# Mutating an antibody Fv against the copper chaperone CopZ

The target is CopZ, a bacterial copper chaperone: MEKTFTVKGMTCMNCANHVKEALLKVDGVTSAKVDLEQKKATIEADSTVSDKALKDAVSDAGYKAKFGFFK

The starting binder is an antibody Fv: VH: EVQLVESGGGLIQPGGSLRLSCSASEFPGEGTQDTWVRQAPGKGLEWVSIIKQDGVSFYADSVKGRFSISRDDSRNTLYLQMNSLRAEDTAVYYCARSDVRRNGLSGGAAFDIWGQGTMVTVSS VL: QSALTQPPSASGSPGQSVTISCTGTRSDIGGGRFVSWYQQHPGKAPKLIISEDSKRLSGVPARFSGSKSGNRASLTVSGLQTEDEADYYCSSRTSKPNHYVFGTGTKVTVL

Residues are numbered sequentially along each chain, not by an antibody scheme. All structures and binding outcomes here are computed predictions, with no measurements behind them.

## The site

The binder covers a CopZ helix bearing Lys20, Leu24 and Lys25, the loop from Val26 to Val29, two strands, and the loop from Asp46 to Thr48. Heavy-chain CDR-H2 faces the helix, CDR-H3 reaches CopZ Glu44, and light-chain CDR-L3 meets the two acidic loops.

## Variant 1: heavy-chain G31E and light-chain R93K

There is reason to expect that heavy-chain G31E with light-chain R93K makes binding much weaker. In the starting design, Arg93 of CDR-L3 forms salt bridges with CopZ Asp27 and Asp46 and a hydrogen bond to Thr48, while Gly31 of CDR-H1 only grazes CopZ Thr30 and Ser31.

The variant cannot be placed reliably on the target. Lysine keeps the charge but lacks arginine's branched guanidinium group, which can engage several partners at once. Still, either mutation could be responsible.

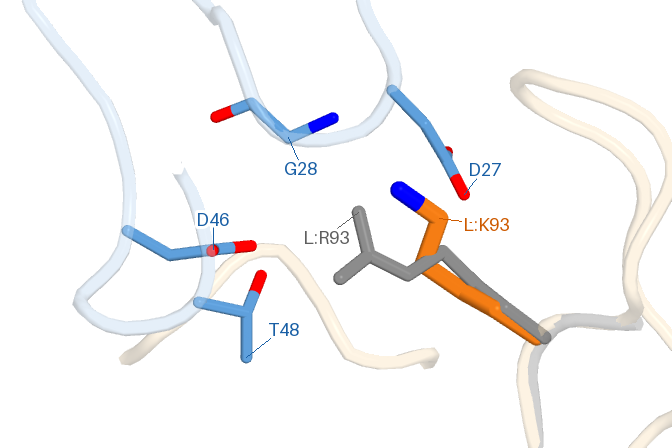
Light-chain R93K overlaid on the earlier pose, with the old side chain gray, the new one orange, and CopZ Asp27, Asp46 and Thr48 blue. Here and below, any dashes link polar atoms that lie close in one sampled model; only those that persist from model to model count as bonds in the text.

## Variant 2: heavy-chain K52M and R101K

Heavy-chain K52M with R101K is predicted to be a strongly affinity-reducing change. Lys52 of CDR-H2 donates hydrogen bonds to the backbone of CopZ Leu24, Val26 and Val29, and Arg101 of CDR-H3 rests against CopZ Glu44. No convincing complex emerges for the variant. Methionine cannot donate those bonds, a plausible cause, though the pair does not isolate it.

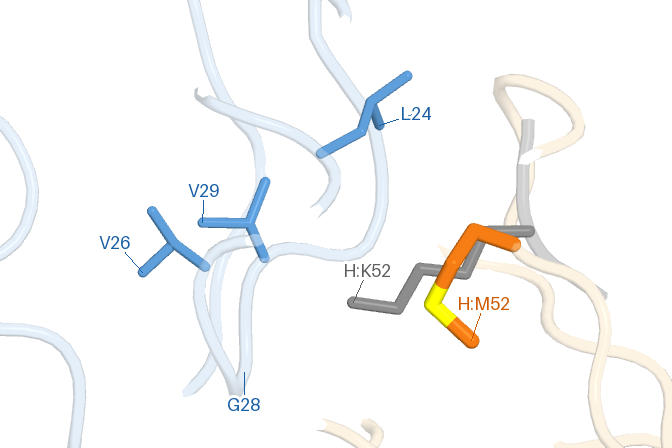
Heavy-chain K52M overlaid on the earlier pose, beside CopZ Leu24, Val26 and Val29.

## Variant 3: light-chain R93W

For light-chain R93W, the prediction is sharply reduced binding. The binding mode becomes uncertain, and this time a single mutation is responsible. Bulky, neutral tryptophan presumably cannot replace a cation held between CopZ Asp27 and Asp46.

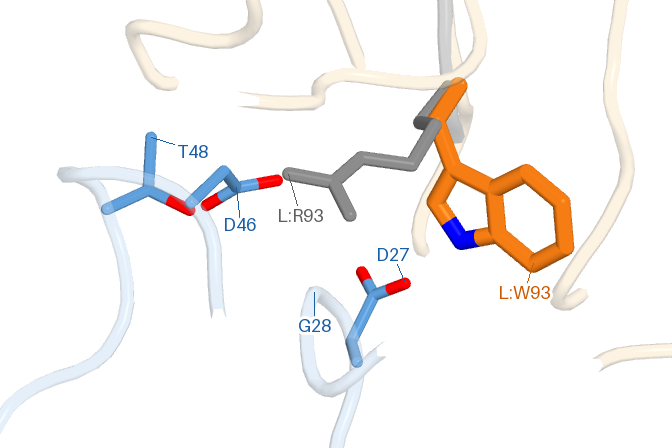
Light-chain R93W overlaid on the earlier pose, beside CopZ Asp27, Asp46 and Thr48.

## Variant 4: heavy-chain S106H and light-chain P97Y

Modelled binding under heavy-chain S106H and light-chain P97Y is severely impaired. Ser106 of CDR-H3 only brushes CopZ Asp46 and Ser47, as Pro97 of CDR-L3 does CopZ Lys25 and Asp27, yet the variant has no dependable placement. Such slight contacts do not explain the loss, although larger rings might crowd the interface or reshape the loops.

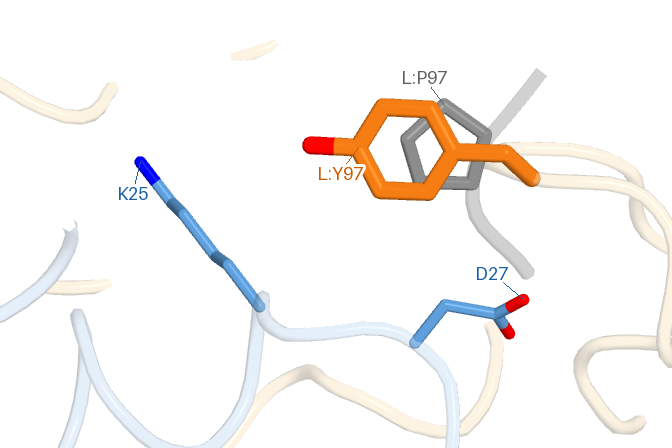
Light-chain P97Y beside CopZ Lys25 and Asp27.

## Variant 5: light-chain F34H

Compared with the best design so far, still the starting one, light-chain F34H produces tighter predicted binding. Both the old and new rings at this CDR-L1 position lie against CopZ Thr48, so the contacts show no clear cause. A smaller, polar ring may better suit a loop bearing serine and threonine. F34H is carried forward.

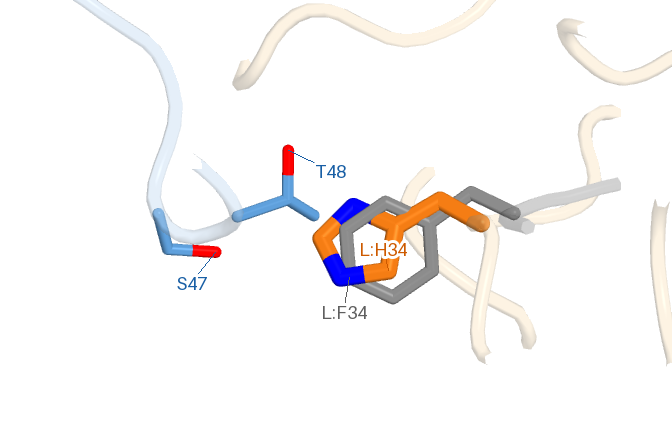
Light-chain F34H beside CopZ Ser47 and Thr48.

## Variant 6: heavy-chain R101K

Heavy-chain R101K is expected to make binding neither stronger nor weaker. Arginine leans on CopZ Glu44, whereas lysine forms a salt bridge with it. Salt bridges often gain little, because both charges must give up some water. The mutation is not kept, but its neutrality points to K52M as the likelier problem in variant 2.

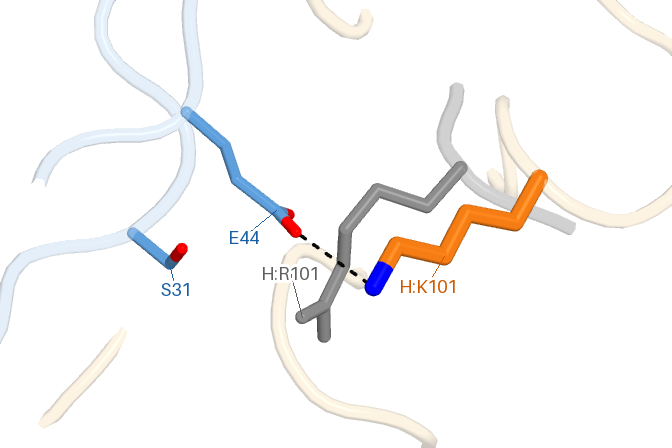
Heavy-chain R101K beside CopZ Ser31 and Glu44.

## Variant 7: light-chain R93W and T94V

Light-chain R93W with T94V is computed to be a strongly affinity-reducing change. Thr94 of CDR-L3 has only marginal contact with CopZ Asp27, and the variant finds no reliable pose. Losing the Arg93 salt bridges is probably sufficient, as in variant 3, and valine offers no rescue.

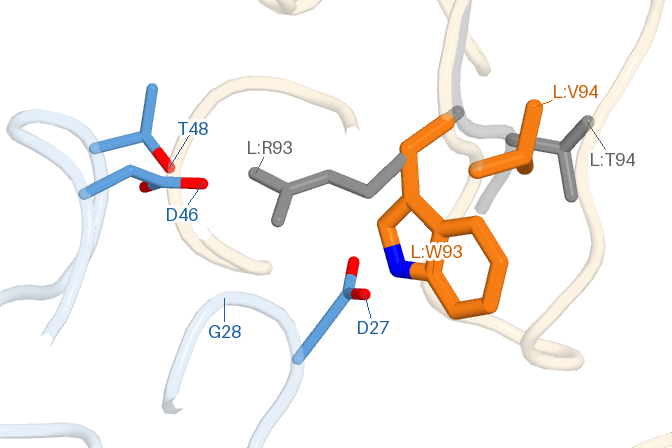
Light-chain R93W and T94V overlaid on the earlier pose, beside CopZ Asp27, Asp46 and Thr48.

## Variant 8: heavy-chain V56I

For heavy-chain V56I, the prediction is essentially unchanged binding. Valine in CDR-H2 touches CopZ Leu24, and the longer isoleucine also reaches Lys25. Either seems to supply adequate hydrophobic packing, and the extra contact brings no evident benefit. Valine stays.

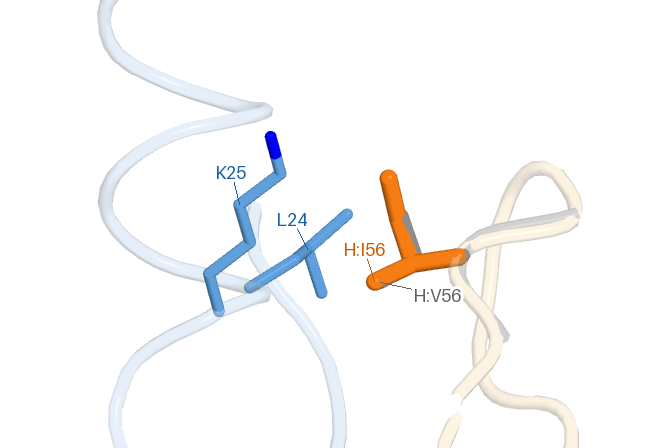
Heavy-chain V56I beside CopZ Leu24 and Lys25.

## Variant 9: heavy-chain F58Y and light-chain P97G

Predicted binding under heavy-chain F58Y and light-chain P97G is greatly impaired. Beforehand, Phe58 of CDR-H2 lies against CopZ Lys25 and light-chain Pro97 skims CopZ Asp27; afterwards the complex is poorly defined. Glycine may loosen CDR-L3, or the tyrosine hydroxyl may fit badly. Both variants that replace Pro97 have fared poorly, but each carries a second mutation.

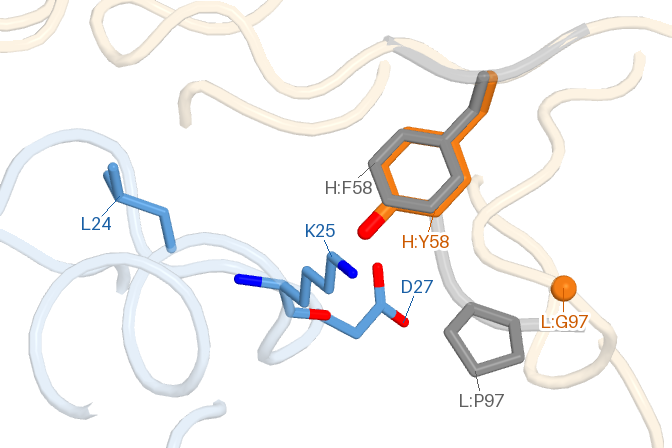
Light-chain P97G and heavy-chain F58Y overlaid on the earlier pose, beside CopZ Leu24, Lys25 and Asp27.

## Variant 10: heavy-chain G31H and light-chain R93N

Against the best design so far, heavy-chain G31H with light-chain R93N produces far looser modelled binding. No trustworthy pose results. Asparagine is neutral and probably too short to span CopZ Asp27 and Asp46. Any effect of histidine near CopZ Thr30 and Ser31 cannot be separated from that loss.

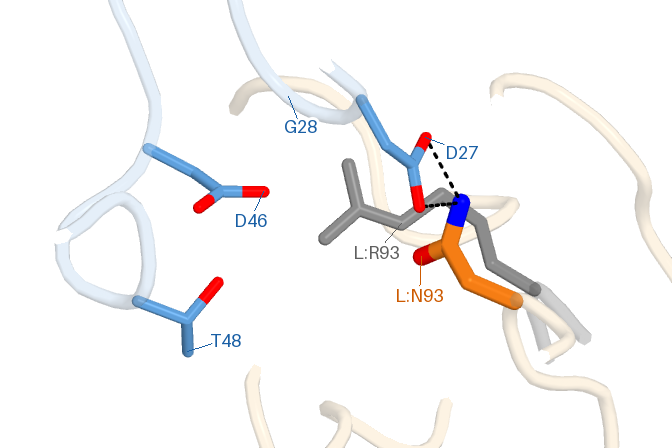
Light-chain R93N beside CopZ Asp27, Asp46 and Thr48.

## Variant 11: heavy-chain G31P and R101K

There is reason to expect that heavy-chain G31P with R101K makes binding stronger. Proline settles against CopZ Ser31, which glycine hardly reached, while heavy-chain residue 101 loses its contact with CopZ Glu44 and has no steady partner.

Since R101K alone is neutral in the same background, proline probably drives the gain, perhaps by adding packing and stiffening CDR-H1. A joint effect remains possible, and both mutations are carried forward.

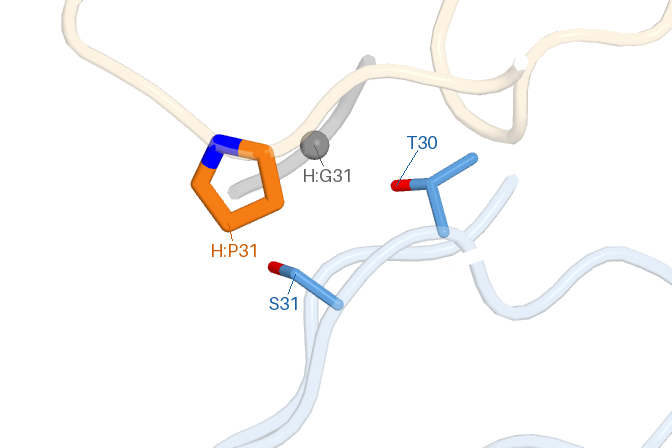
Heavy-chain G31P beside CopZ Thr30 and Ser31.

## Variant 12: heavy-chain G107L

Heavy-chain G107L is predicted to be an affinity-neutral change. Glycine in CDR-H3 lightly touches CopZ Gly28, Thr30, Ala45 and Asp46. Leucine makes no lasting contact, although light-chain Pro97 now rests on CopZ Asp27. The added bulk apparently finds nothing to fill, and glycine stays.

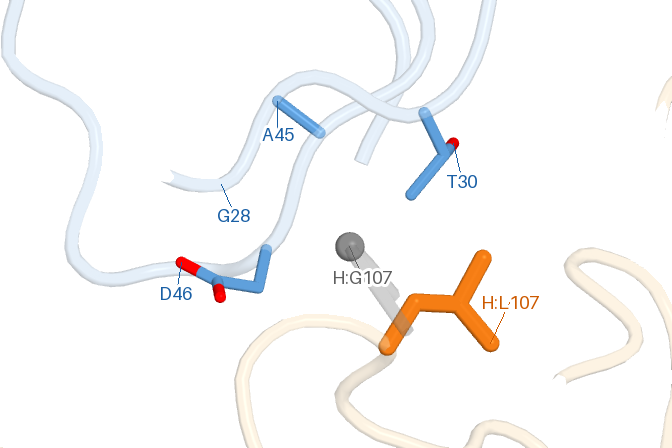
Heavy-chain G107L beside CopZ Gly28, Thr30, Ala45 and Asp46.

## Variant 13: light-chain R93Y

For light-chain R93Y, the prediction is greatly reduced binding. The binder again lacks a settled position. Tyrosine can donate a hydrogen bond, but one neutral hydroxyl is likely a poor substitute for salt bridges to two CopZ aspartates.

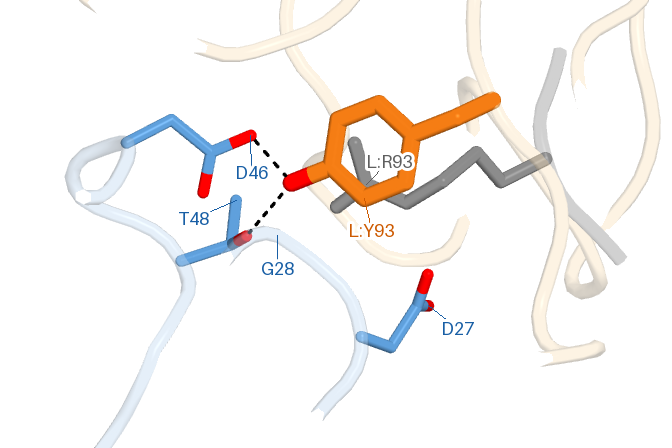
Light-chain R93Y beside CopZ Asp27, Asp46 and Thr48.

## Variant 14: light-chain R93D

Computed binding under light-chain R93D is severely impaired. There is no credible complex to inspect, but reversing the charge removes the salt bridges and would be expected to repel CopZ Asp27 and Asp46.

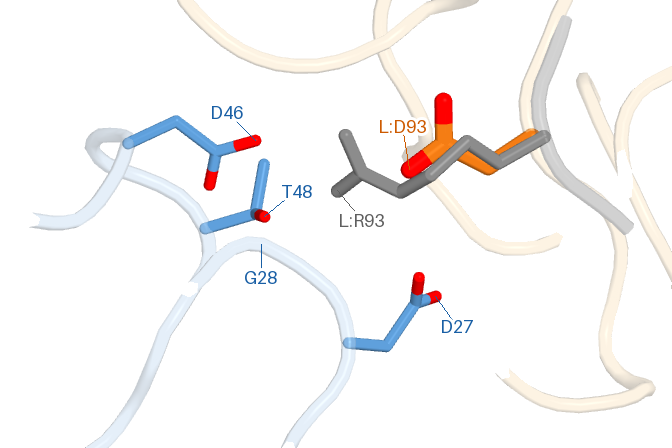
Light-chain R93D overlaid on the earlier pose, beside CopZ Asp27, Asp46 and Thr48.

## Variant 15: light-chain N98W

Relative to the best design so far, light-chain N98W produces much looser predicted binding. Asn98 of CDR-L3 hydrogen-bonds to the backbone of CopZ Lys25, and its own backbone bonds to CopZ Asp27. The variant's placement is uncertain, plausibly because tryptophan is too large for so close an approach.

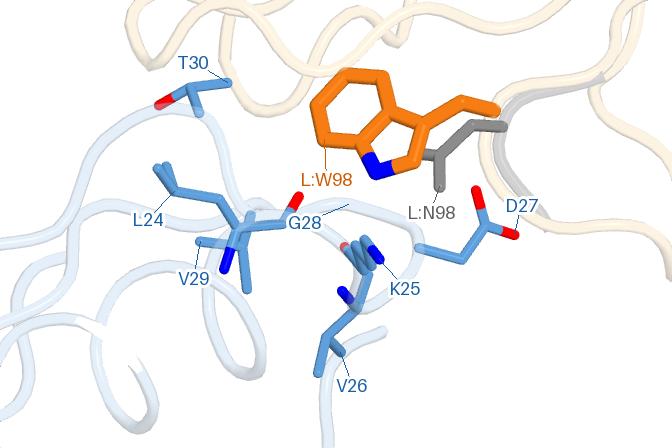
Light-chain N98W overlaid on the earlier pose, beside CopZ Leu24 through Thr30.

## Variant 16: heavy-chain D54L

Heavy-chain D54L is expected to make binding stronger. Aspartate in CDR-H2 forms a salt bridge with CopZ Lys20, whereas leucine lies across Lys20, Glu21 and Leu24. Even charged side chains have nonpolar stems, and covering these alongside Leu24 may be worth more than the ion pair.

Other heavy-chain contacts shift too. Lys52 gains packing against CopZ Leu24 but loses its bond to the Val26 backbone. Heavy-chain Val100 meets CopZ Glu44, Lys101 forms a salt bridge with CopZ Glu2, and Phe58 leaves CopZ Lys25. D54L is carried forward.

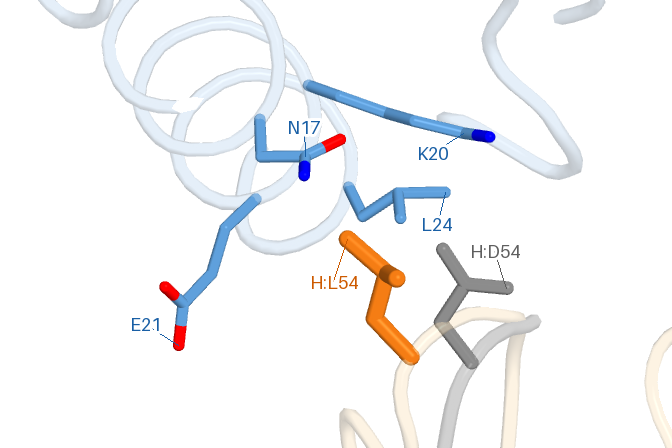
Heavy-chain D54L beside CopZ Asn17, Lys20, Glu21 and Leu24.

## Variant 17: heavy-chain S57T

Heavy-chain S57T is modelled as an affinity-reducing change. Neither residue at this CDR-H2 position keeps contact with CopZ, so the contacts do not explain the result. Serine stays.

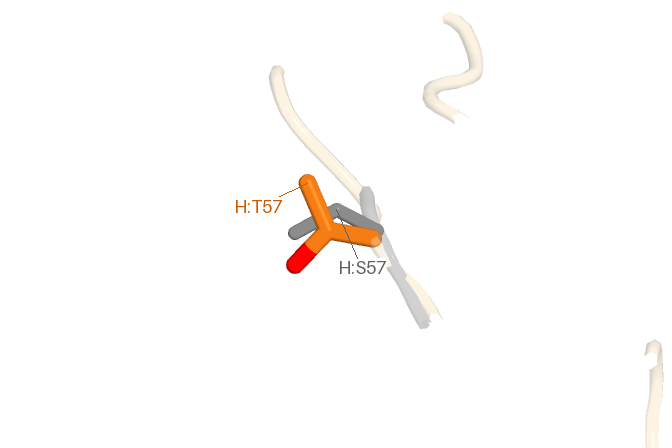
Heavy-chain S57T, with no CopZ residue close enough to draw.

## The final design

The best design overall is variant 16, which combines heavy-chain G31P, D54L and R101K with light-chain F34H. It is predicted to bind far better than the start, and its interface is modelled with confidence.

Its sequence is: VH: EVQLVESGGGLIQPGGSLRLSCSASEFPGEPTQDTWVRQAPGKGLEWVSIIKQLGVSFYADSVKGRFSISRDDSRNTLYLQMNSLRAEDTAVYYCARSDVKRNGLSGGAAFDIWGQGTMVTVSS VL: QSALTQPPSASGSPGQSVTISCTGTRSDIGGGRHVSWYQQHPGKAPKLIISEDSKRLSGVPARFSGSKSGNRASLTVSGLQTEDEADYYCSSRTSKPNHYVFGTGTKVTVL

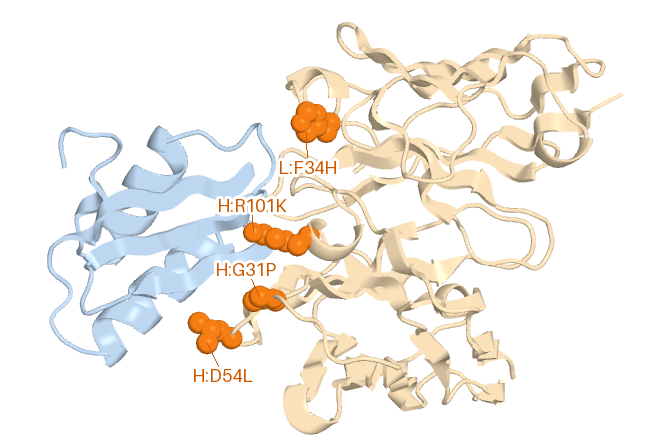
The final complex, with CopZ pale blue, the binder pale orange, and side chains that differ from the start as orange spheres.

## What CopZ wants from a binder

The predictions most clearly favor arginine at light-chain 93, bridging CopZ Asp27 and Asp46 and bonding to Thr48. They also favor a compact hydrogen-bonding residue, light-chain Asn98, against the target backbone. Heavy-chain Lys52 appears to serve a similar purpose, on less direct evidence, while heavy-chain Gln53 bonds to the CopZ Ala32 backbone but is untested.

Around these polar anchors, the predictions prefer leucine at heavy-chain 54 on the helix, with either valine or isoleucine at 56. They also prefer histidine at light-chain 34, which in the final model hydrogen-bonds to CopZ Ser47, and probably proline at heavy-chain 31. Heavy-chain 101 accepts lysine or arginine.

They argue against aromatic or acidic residues at light-chain 93, tryptophan at light-chain 98 and threonine at heavy-chain 57. Replacing light-chain Pro97 also looks risky, although that warning rests on paired mutations alone.